# Varying an antibody Fv against a Nocardioides Dabb family protein

The surface this antibody covers on its target, a Dabb family protein from Nocardioides, consists mainly of a proline-containing loop and a neighbouring helical stretch dotted with acidic residues. None of these binders has been made or assayed, so every structure and outcome is a computed prediction.

Target: MSNDRVLRHVILFRLHEGADADRALELLRSFRPPGTLKWVIERSVDERKGVVIVEDSTFVDEAALDAFRVSPDHAEAVAFMRDNADWTVGDWWE

Starting antibody: VH: QVQLVQSGAEVKKPGASVKVSCKASGYTSPNALVHWVRQAPGQGLEWMGRIWPDSGITKYAPRLQDRVTMTRDTSTSTVYMELSSLRSEDTAVYYCARQEYGSKGSKFVWGQGTTVTVSS VL: DVVMTQSPLSLPVTLGQPASISCKSSQSFLYAGANAYINWFQQRPGQSPRRLIYKASTRASGVPDRFSGSGSGTDFTLKISRVEAEDVGVYYCMQYFALPSTFGQGTRLEIK

Predicted structure:
């Protein structure tokens, strides 16, 4: 039963004022983690509270997400977003 | 059930390029990752890179990244690997391997291999 | 690059006896999820490889239960409880956690 569930991983990045949104999109779209069933990077159409970039992903299980979290393979994207955005994470089983 | 059929054997001169195709037949999923792996005569397996066929996103082995290009044609369920500036040490069997992700586990299928011979 | 070191490189085995192949990584996979990125492949003579084990210990569909995988951190093992004639071939471990993905050098299993 529990082996049929997948892990949704959604991040809303709110860019700091003046941050380069096109660069953020480019970096986040330059990779897709192994073990993903969905990997979508889009700029939010709603910008009433600033520029938001959405990372909408689905991982096959928690182990795949945990491995992605510690992987060095997207370090440049992490560094850029750390310097240029705040973010909120939503994870749930589906 | 997915099968991978690769293009036929190639004989090349040093300095030339080769482009190997890998066609998926049967059911195909957008959640597949395709690796390219080569094996020189009598040697082990060497990872060359990978491509997500749906998006075209690639990652290459650093020592090959200046010479390798991986592409896809989604309309034919085919991925390609092109290796340029061929040398005699590029003589090998070239494999594609497709890893399909799903909630019930992972499937992993290899192509039959394509022999590329680079004359010295 | 993460180096995957297999031992032994040549493994003669009597039919019906167990076999054990070690694979050690040059870098620790610090997190339990990193095992999700460890595969074992078998390549019979003249054939393409096939996957035996993924996630370090999960048997792929259609693989006999005499094959098992174990390990974590830096140390991984493939075991065959009773070697059969069709088990002749070369066995490879693979990591694809860090780029580039890397294979062990291979272990040639032979029947005495």
């Amino acid at each position: 039963m529990s082996n049929d569930r997948v892990l949704r991983h959604v991040i809303l990045f709110r860019l700091h004022e003046g941050a380069d949104a096109d660069r953020a999109l480019e970096l986040l779209r330059s990779f897709r983690p192994p073990g993903t069933l969905k990997w979508v990077i889009e700029r939010s159409v709603d910008e009433r509270k600033g520029v938001v970039i959405v990372e909408d992903s689905t991982f096959v299980d928690e182990a795949a997400l945990d491995a992605f979290r510690v992987s060095p393979d997207h370090a440049e994207a992490v560094a850029f977003m750390r310097d240029n955005a705040d973010w909120t994470v939503g994870d749930w089983w589906e | 059930q997915v099968q991978l059929v690769q293009s036929g054997a190639e004989v090349k001169k040093p300095g030339a390029s080769v482009k190997v195709s890998c066609k998926a037949s049967g059911y195909t999923s957008p959640n597949a990752l395709v690796h390219w792996v080569r094996q020189a005569p009598g040697q082990g397996l060497e990872w060359m890179g990978r491509i997500w066929p749906d998006s075209g996103i690639t990652k290459y082995a650093p020592r090959l990244q200046d010479r390798v290009t991986m592409t896809r044609d989604t309309s034919t369920s085919t991925v390609y690997m092109e290796l340029s500036s061929l040398r005699s040490e590029d003589t090998a069997v070239y494999y594609c391997a497709r890893q399909e992700y799903g909630s019930k586990g992972s499937k992993f299928v290899w192509g039959q291999g394509t022999t590329v011979t680079v004359s010295s | 690059d993460v180096v995957m070191t297999q031992s032994p490189l040549s493994l003669p085995v009597t039919l019906g006896q167990p076999a054990s192949i070690s694979c050690k990584s040059s870098q620790s996979f610090l997190y339990a999820g990193a095992n999700a990125y460890i595969n074992w492949f078998q390549q019979r003579p003249g054939q393409s490889p096939r996957r035996l084990i993924y996630k370090a210990s999960t048997r792929a569909s259609g693989v006999p239960d005499r094959f098992s995988g174990s390990g974590s951190g830096t140390d991984f093992t493939l075991k065959i409880s009773r070697v059969e004639a069709e088990d002749v071939g070369v066995y490879y471990c693979m990591q694809y956690f860090a780029l580039p993905s890397t294979f062990g050098q291979g272990t040639r299993l032979e029947i005495k």

Antibody residues carry the prefix H: (heavy chain) or L: (light chain) and are numbered sequentially along each chain. Target residues have no prefix.

## Round 1: H:Arg50Tyr/L:Gly33Trp

H:Arg50 rests against Pro34 in the target loop, while L:Gly33 grazes Ala63 and Ala67. The predicted effect of this pair on binding is strongly negative. No reliable complex emerges, perhaps because one of the new rings cannot fit.

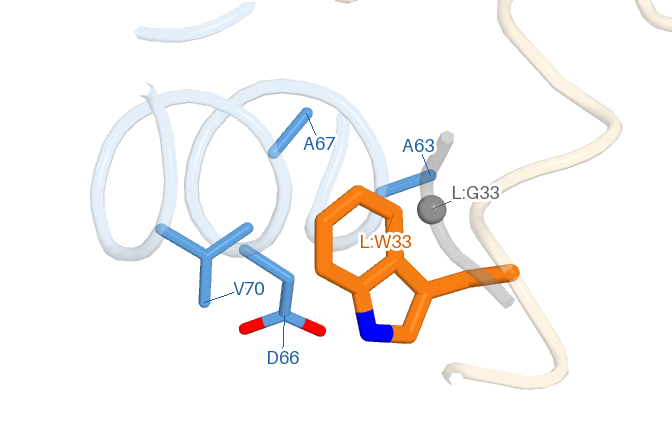
L:Gly33Trp overlaid on the earlier pose near Ala63 and Ala67, with the old residue gray, the new orange and the target blue. Here and below, any dashes link polar atoms that lie close in one sampled model; the description keeps to bonds found in a majority of the models.

## Round 2: H:Ser103Pro

H:Ser103, in CDR-H3, brushes Asn3, Asp4 and Val6. The prediction marks proline as probably a neutral change. It settles against Val6, but H:Tyr101 loses its Val60 contact and its hydrogen bond to the Gly35 backbone, possibly cancelling the gain. The starting design stays.

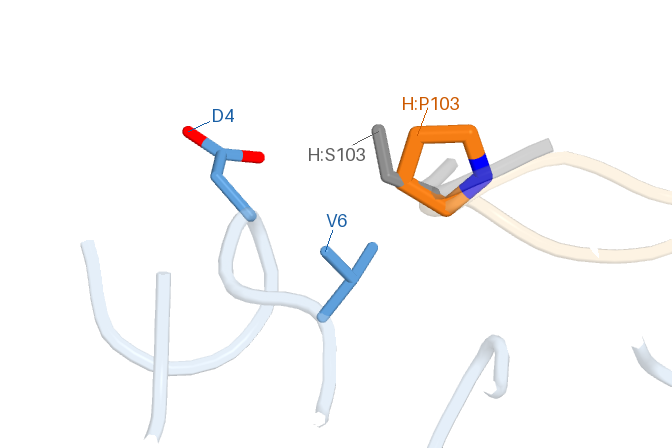
H:Ser103Pro beside Asp4 and Val6.

## Round 3: L:Gly33Asn

L:Gly33, in CDR-L1, only skims Ala63 and Ala67. With asparagine, predicted recognition is intact but no better, so glycine remains. The amide meets Ala63 and hydrogen-bonds to Asp66, a gain perhaps offset by H:Tyr101 losing its bond to Gly35.

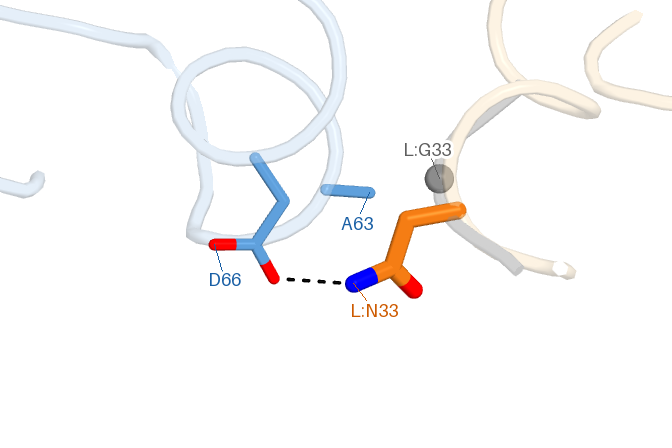
L:Gly33Asn beside Ala63 and Asp66.

## Round 4: L:Lys55Ile

L:Lys55, in CDR-L2, forms a salt bridge with Asp61. The isoleucine variant is predicted to bind far worse. It cannot be placed with confidence, which suggests that Asp61 needs its positively charged partner.

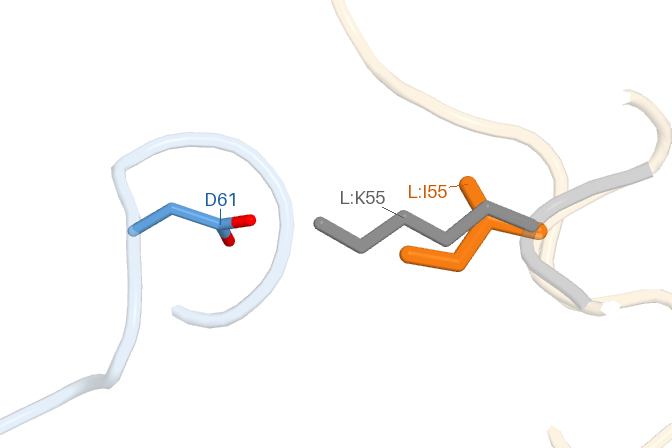
L:Lys55Ile on the earlier pose, near Asp61.

## Round 5: H:Asn31Leu/H:Trp52Ile

H:Asn31 hydrogen-bonds to Arg32 and touches Leu37; H:Trp52 lies against Arg32 and bonds to its backbone. The computed effect on binding is strongly negative, leaving no dependable structure. Neither new side chain can hydrogen-bond, so either could be responsible.

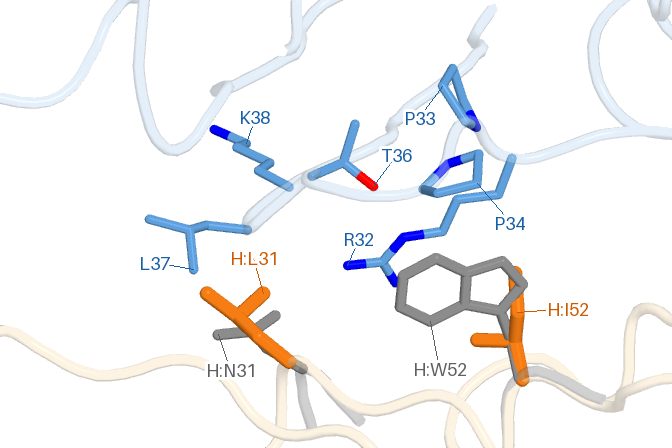
H:Asn31Leu/H:Trp52Ile on the earlier pose, near Arg32 and Leu37.

## Round 6: H:Ile57Asn/L:Leu99His

H:Ile57 contacts Phe31, while L:Leu99 leans on Asp73 and binds it through a backbone hydrogen bond. The forecast is probably a much worse binder. Its placement is uncertain, but polar replacements may weaken the packing at either site.

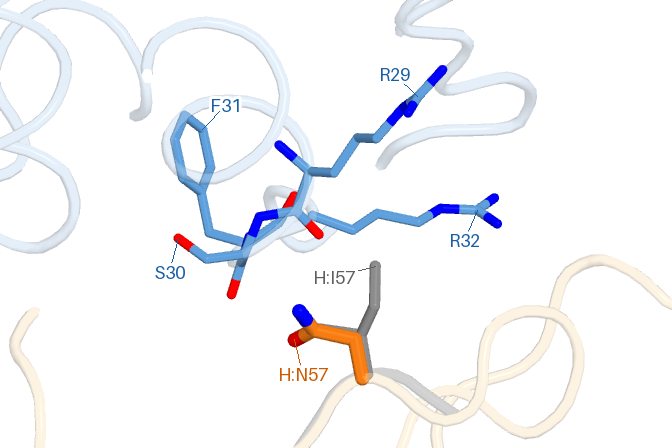
H:Ile57Asn on the earlier pose, near Phe31 and Arg32.

## Round 7: H:Trp52Tyr/L:Tyr37Met

H:Trp52 holds Arg32; L:Tyr37 touches Pro34 and Ala67 and hydrogen-bonds to the Pro34 backbone. In this variant, modelled recognition is far poorer, with no convincing complex. Methionine lacks tyrosine's ring and hydroxyl, a plausible cost, though the two mutations are not separated.

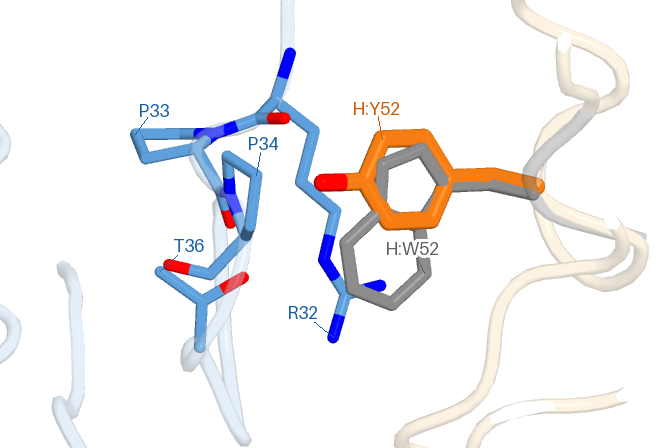
H:Trp52Tyr on the earlier pose, near Arg32 and Pro34.

## Round 8: H:Ile57Thr/L:Phe97Glu

H:Ile57 meets Phe31, and L:Phe97, in CDR-L3, covers Ala67, Val70 and Ser71. The variant is expected to bind far worse. No trustworthy arrangement appears. Glutamate probably suits that largely nonpolar patch poorly, and the smaller threonine may also lose packing.

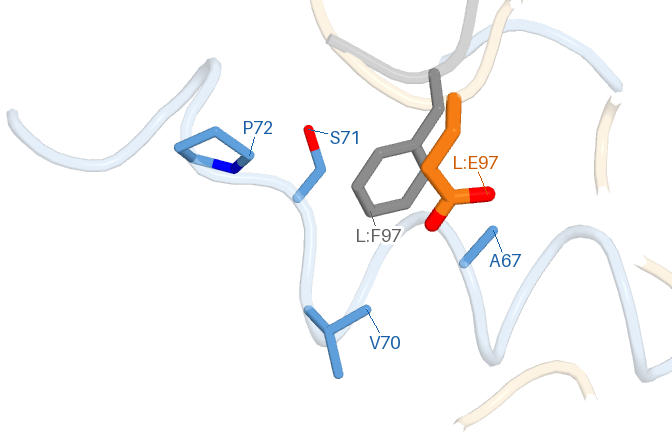
L:Phe97Glu on the earlier pose, near Ala67, Val70 and Ser71.

## Round 9: H:Arg50Phe

H:Arg50, in CDR-H2, sits against Pro34. The predicted effect of phenylalanine is strongly negative, and the binding geometry is unresolved. Together with the tyrosine of round 1, this suggests that a rigid ring cannot replace the flexible, charged arginine.

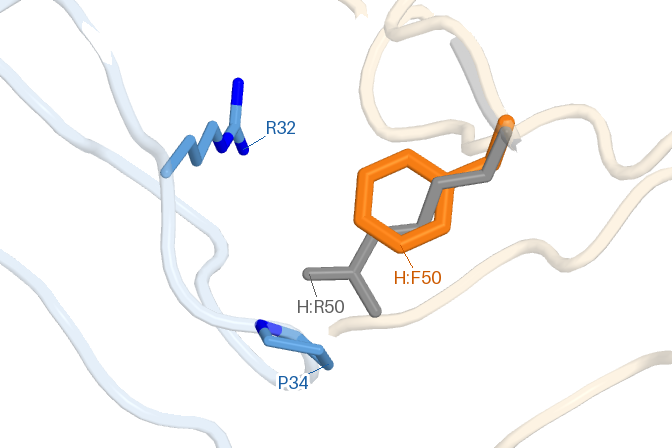
H:Arg50Phe on the earlier pose, near Arg32 and Pro34.

## Round 10: H:Ser103Pro/L:Leu99Thr

H:Ser103 skims the target's N-terminal residues; L:Leu99 touches Asp73, hydrogen-bonding only through its backbone. The prediction reads as probably a better binder, and the pair becomes the best design so far.

The threonine hydroxyl bonds to Asp73, while the proline makes only glancing contact and H:Arg50 leaves Pro34. Since proline alone appears neutral, the gain likely comes from giving Asp73 a polar partner, possibly with help from the proline.

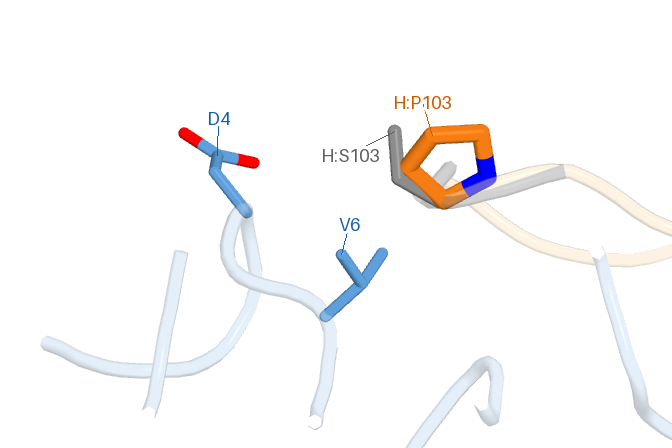
H:Ser103Pro near Asp4 and Val6.

## Round 11: H:Ser55Asp/H:Gly102Ser

H:Ser55, in CDR-H2, has no lasting target contact, and H:Gly102 grazes Leu37 and Val60. Predicted recognition is better in this variant, so both mutations carry forward.

H:Asp55 forms a salt bridge with Arg32, whereas H:Ser102 hardly reaches Val60. H:Arg50 regains Pro34 and bonds to the Arg32 backbone, H:Ile57 shifts from Phe31 to Arg32, and H:Asn31 loses its Arg32 bond. The new charge pair is the likeliest explanation, although neither mutation is tried alone.

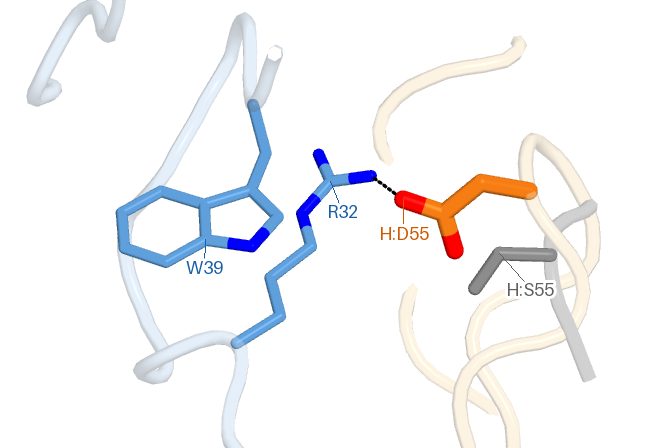
H:Ser55Asp beside Arg32 and Trp39.

## Round 12: H:Thr58Gln/L:Gly33Tyr

H:Thr58 and L:Gly33 lightly touch Ser30 and Ala63, respectively. The variant is predicted to bind about equally and is not kept. Glutamine stays peripheral, while tyrosine lies across Ala63, Asp66 and Ala67. Extra contact here apparently adds little.

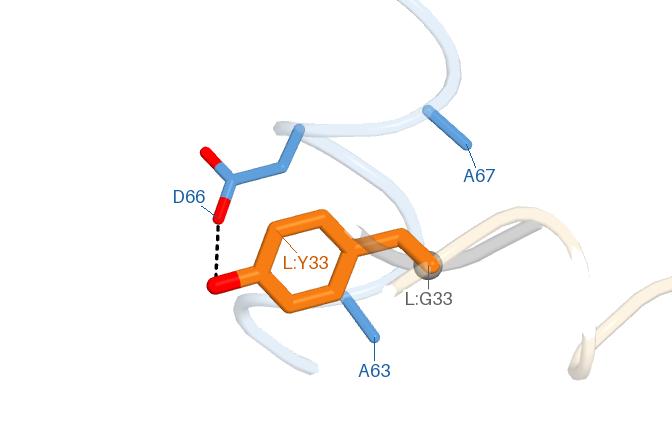
L:Gly33Tyr beside Ala63, Asp66 and Ala67.

## Round 13: H:Asn31Phe/H:Trp52Tyr

H:Asn31 touches Leu37; H:Trp52 now contacts both Arg32 and Pro34, retaining its bond to the Arg32 backbone. The computed effect on binding is negative. Phenylalanine keeps the Leu37 contact and tyrosine bonds to the backbones of Arg32 and Pro33, but neither H:Tyr52 nor H:Tyr101 packs against Pro34. Looser enclosure of that proline may be the cost.

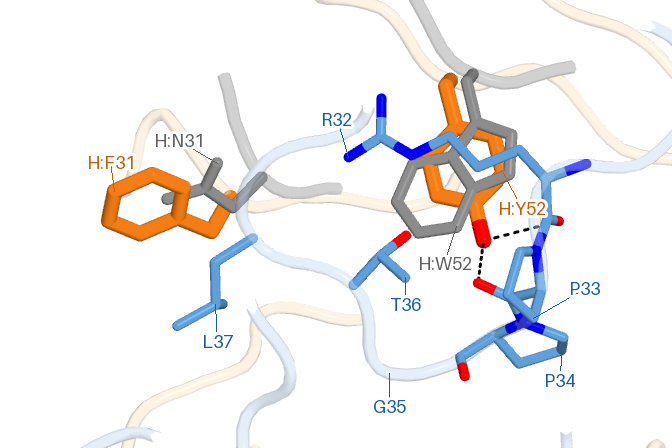
H:Asn31Phe/H:Trp52Tyr beside Arg32, Pro33, Pro34 and Leu37.

## Round 14: H:Ile57Asp

H:Ile57 lies along Arg32. Aspartate is flagged in the prediction as probably a much worse binder, with no reliable pose. Even beside an arginine, this position seems to need nonpolar packing more than a negative charge.

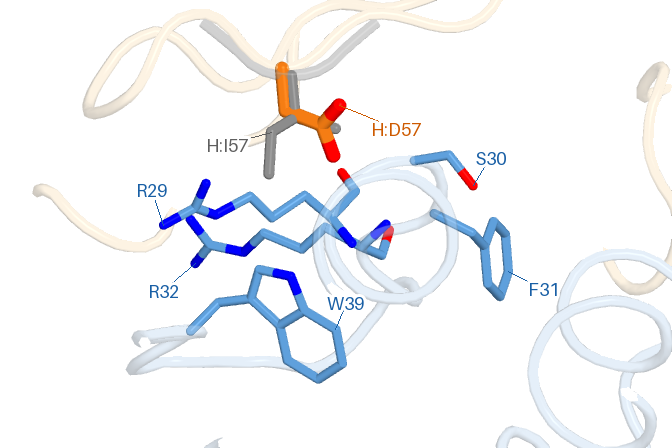
H:Ile57Asp on the earlier pose, near Phe31, Arg32 and Trp39.

## Round 15: H:Ser102Asp/L:Ala32Gly

H:Ser102 brushes Val60, and L:Ala32 rests on Asp66. Modelled recognition is poorer in this variant. Aspartate still only skims Val60, and glycine loses Asp66. L:Tyr37 gains a bond to the Pro34 backbone, while H:Arg50 loses its bond to Arg32. Either the missing methyl group or added charge near an acidic surface could account for the decline.

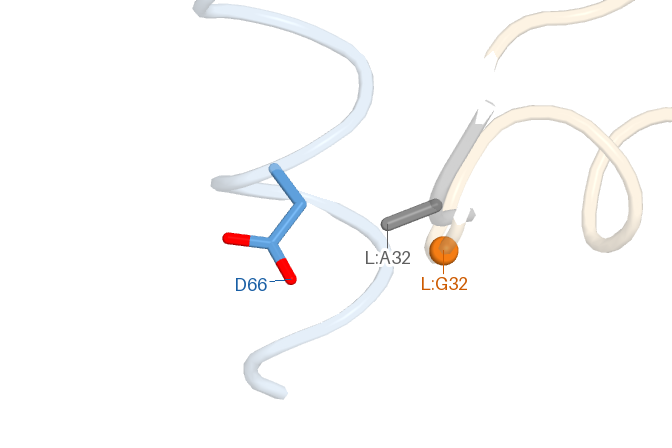
L:Ala32Gly beside Asp66.

## Round 16: H:Trp52Ser/L:Thr99Tyr

H:Trp52 engages Arg32 and Pro34; L:Thr99 now bonds to Asp73 through both backbone and side chain. The variant is expected to bind far worse. No credible complex forms, plausibly because serine leaves a cavity and tyrosine is too long to reproduce threonine's bond.

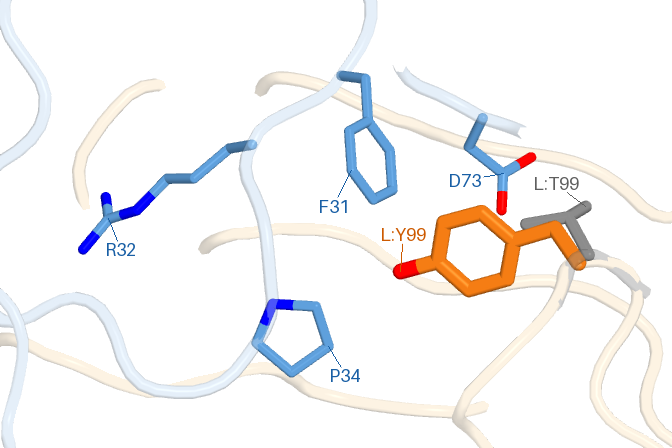
L:Thr99Tyr on the earlier pose, near Phe31 and Asp73.

## Round 17: H:Leu33Glu

H:Leu33, in CDR-H1, presses against Pro34. The predicted effect of glutamate is positive, and it joins the best design so far. It makes only faint contact with Pro34, and H:Arg50 loses its hold on Arg32 and Pro34. The contacts do not explain this gain.

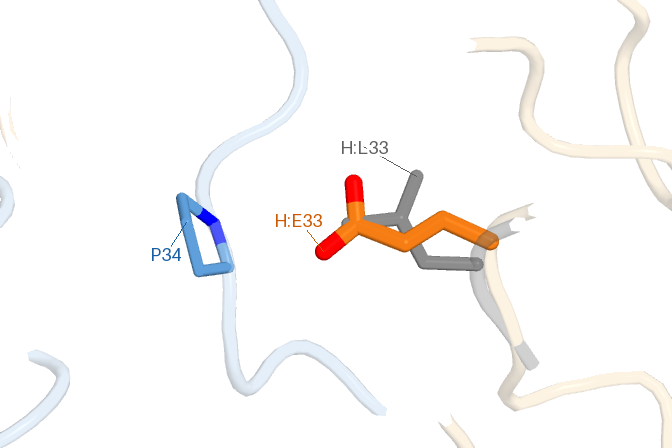
H:Leu33Glu beside Pro34.

## Round 18: H:Trp52Tyr/H:Ile57Lys

Both original residues lie against Arg32, with H:Trp52 bonding to its backbone. Predicted recognition is far poorer in this variant.

Tyrosine bonds to the Arg32 and Pro33 backbones, lysine reaches Arg32 and Trp39, and further hydrogen bonds to the loop appear elsewhere. However, H:Lys59 leaves Phe31, and H:Tyr101 and L:Tyr37 stop packing against Pro34. Lost packing, perhaps with repulsion between the new lysine and Arg32, seems to outweigh the added bonds.

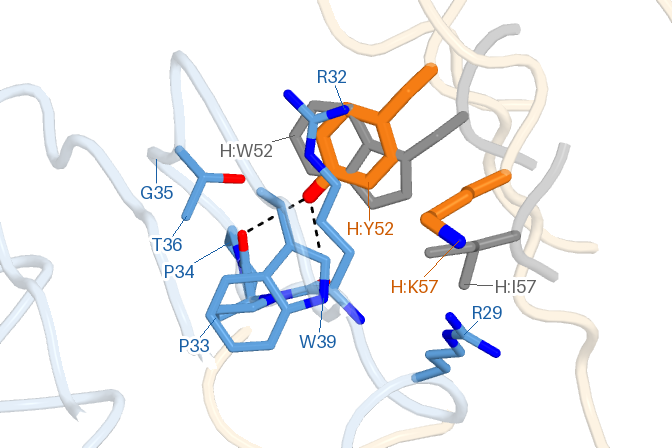
H:Trp52Tyr/H:Ile57Lys beside Arg32, Pro33, Pro34 and Trp39.

## The resulting design

The best design overall comes from round 17 and carries H:Leu33Glu/H:Ser55Asp/H:Gly102Ser/H:Ser103Pro/L:Leu99Thr. It is predicted to bind far better than the start, with a confidently modelled interface.

Final antibody: VH: QVQLVQSGAEVKKPGASVKVSCKASGYTSPNAEVHWVRQAPGQGLEWMGRIWPDDGITKYAPRLQDRVTMTRDTSTSTVYMELSSLRSEDTAVYYCARQEYSPKGSKFVWGQGTTVTVSS VL: DVVMTQSPLSLPVTLGQPASISCKSSQSFLYAGANAYINWFQQRPGQSPRRLIYKASTRASGVPDRFSGSGSGTDFTLKISRVEAEDVGVYYCMQYFATPSTFGQGTRLEIK

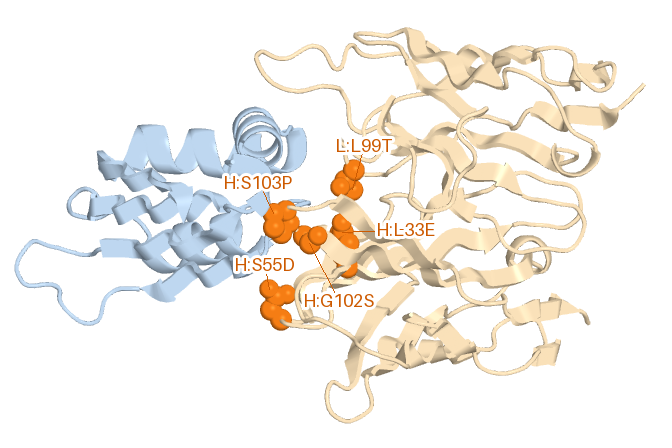
The final complex, with the target pale blue, the antibody pale orange and the mutated side chains as orange spheres.

## What this target wants from a binder

The predictions favor close packing around the target loop: H:Trp52 and nonpolar H:Ile57 against Arg32, and the rings of H:Tyr101 and L:Tyr37 against Pro34. Aromatic L:Phe97 covers the patch around Ala67 and Val70.

Around this core they favor complementary polar groups: acidic H:Asp54 and H:Asp55 for Arg32, basic H:Lys104 for Asp4 and L:Lys55 for Asp61, and the small hydroxyl-bearing L:Thr99 for Asp73. They also prefer H:Glu33 to leucine, for unclear reasons.

The clearest things to avoid are a ring replacing H:Arg50, an acid replacing H:Ile57 and a nonpolar residue replacing L:Lys55. Every variant lacking H:Trp52 is also predicted to bind worse, although each carries a second mutation. Added contacts at L:Gly33 bring no predicted benefit.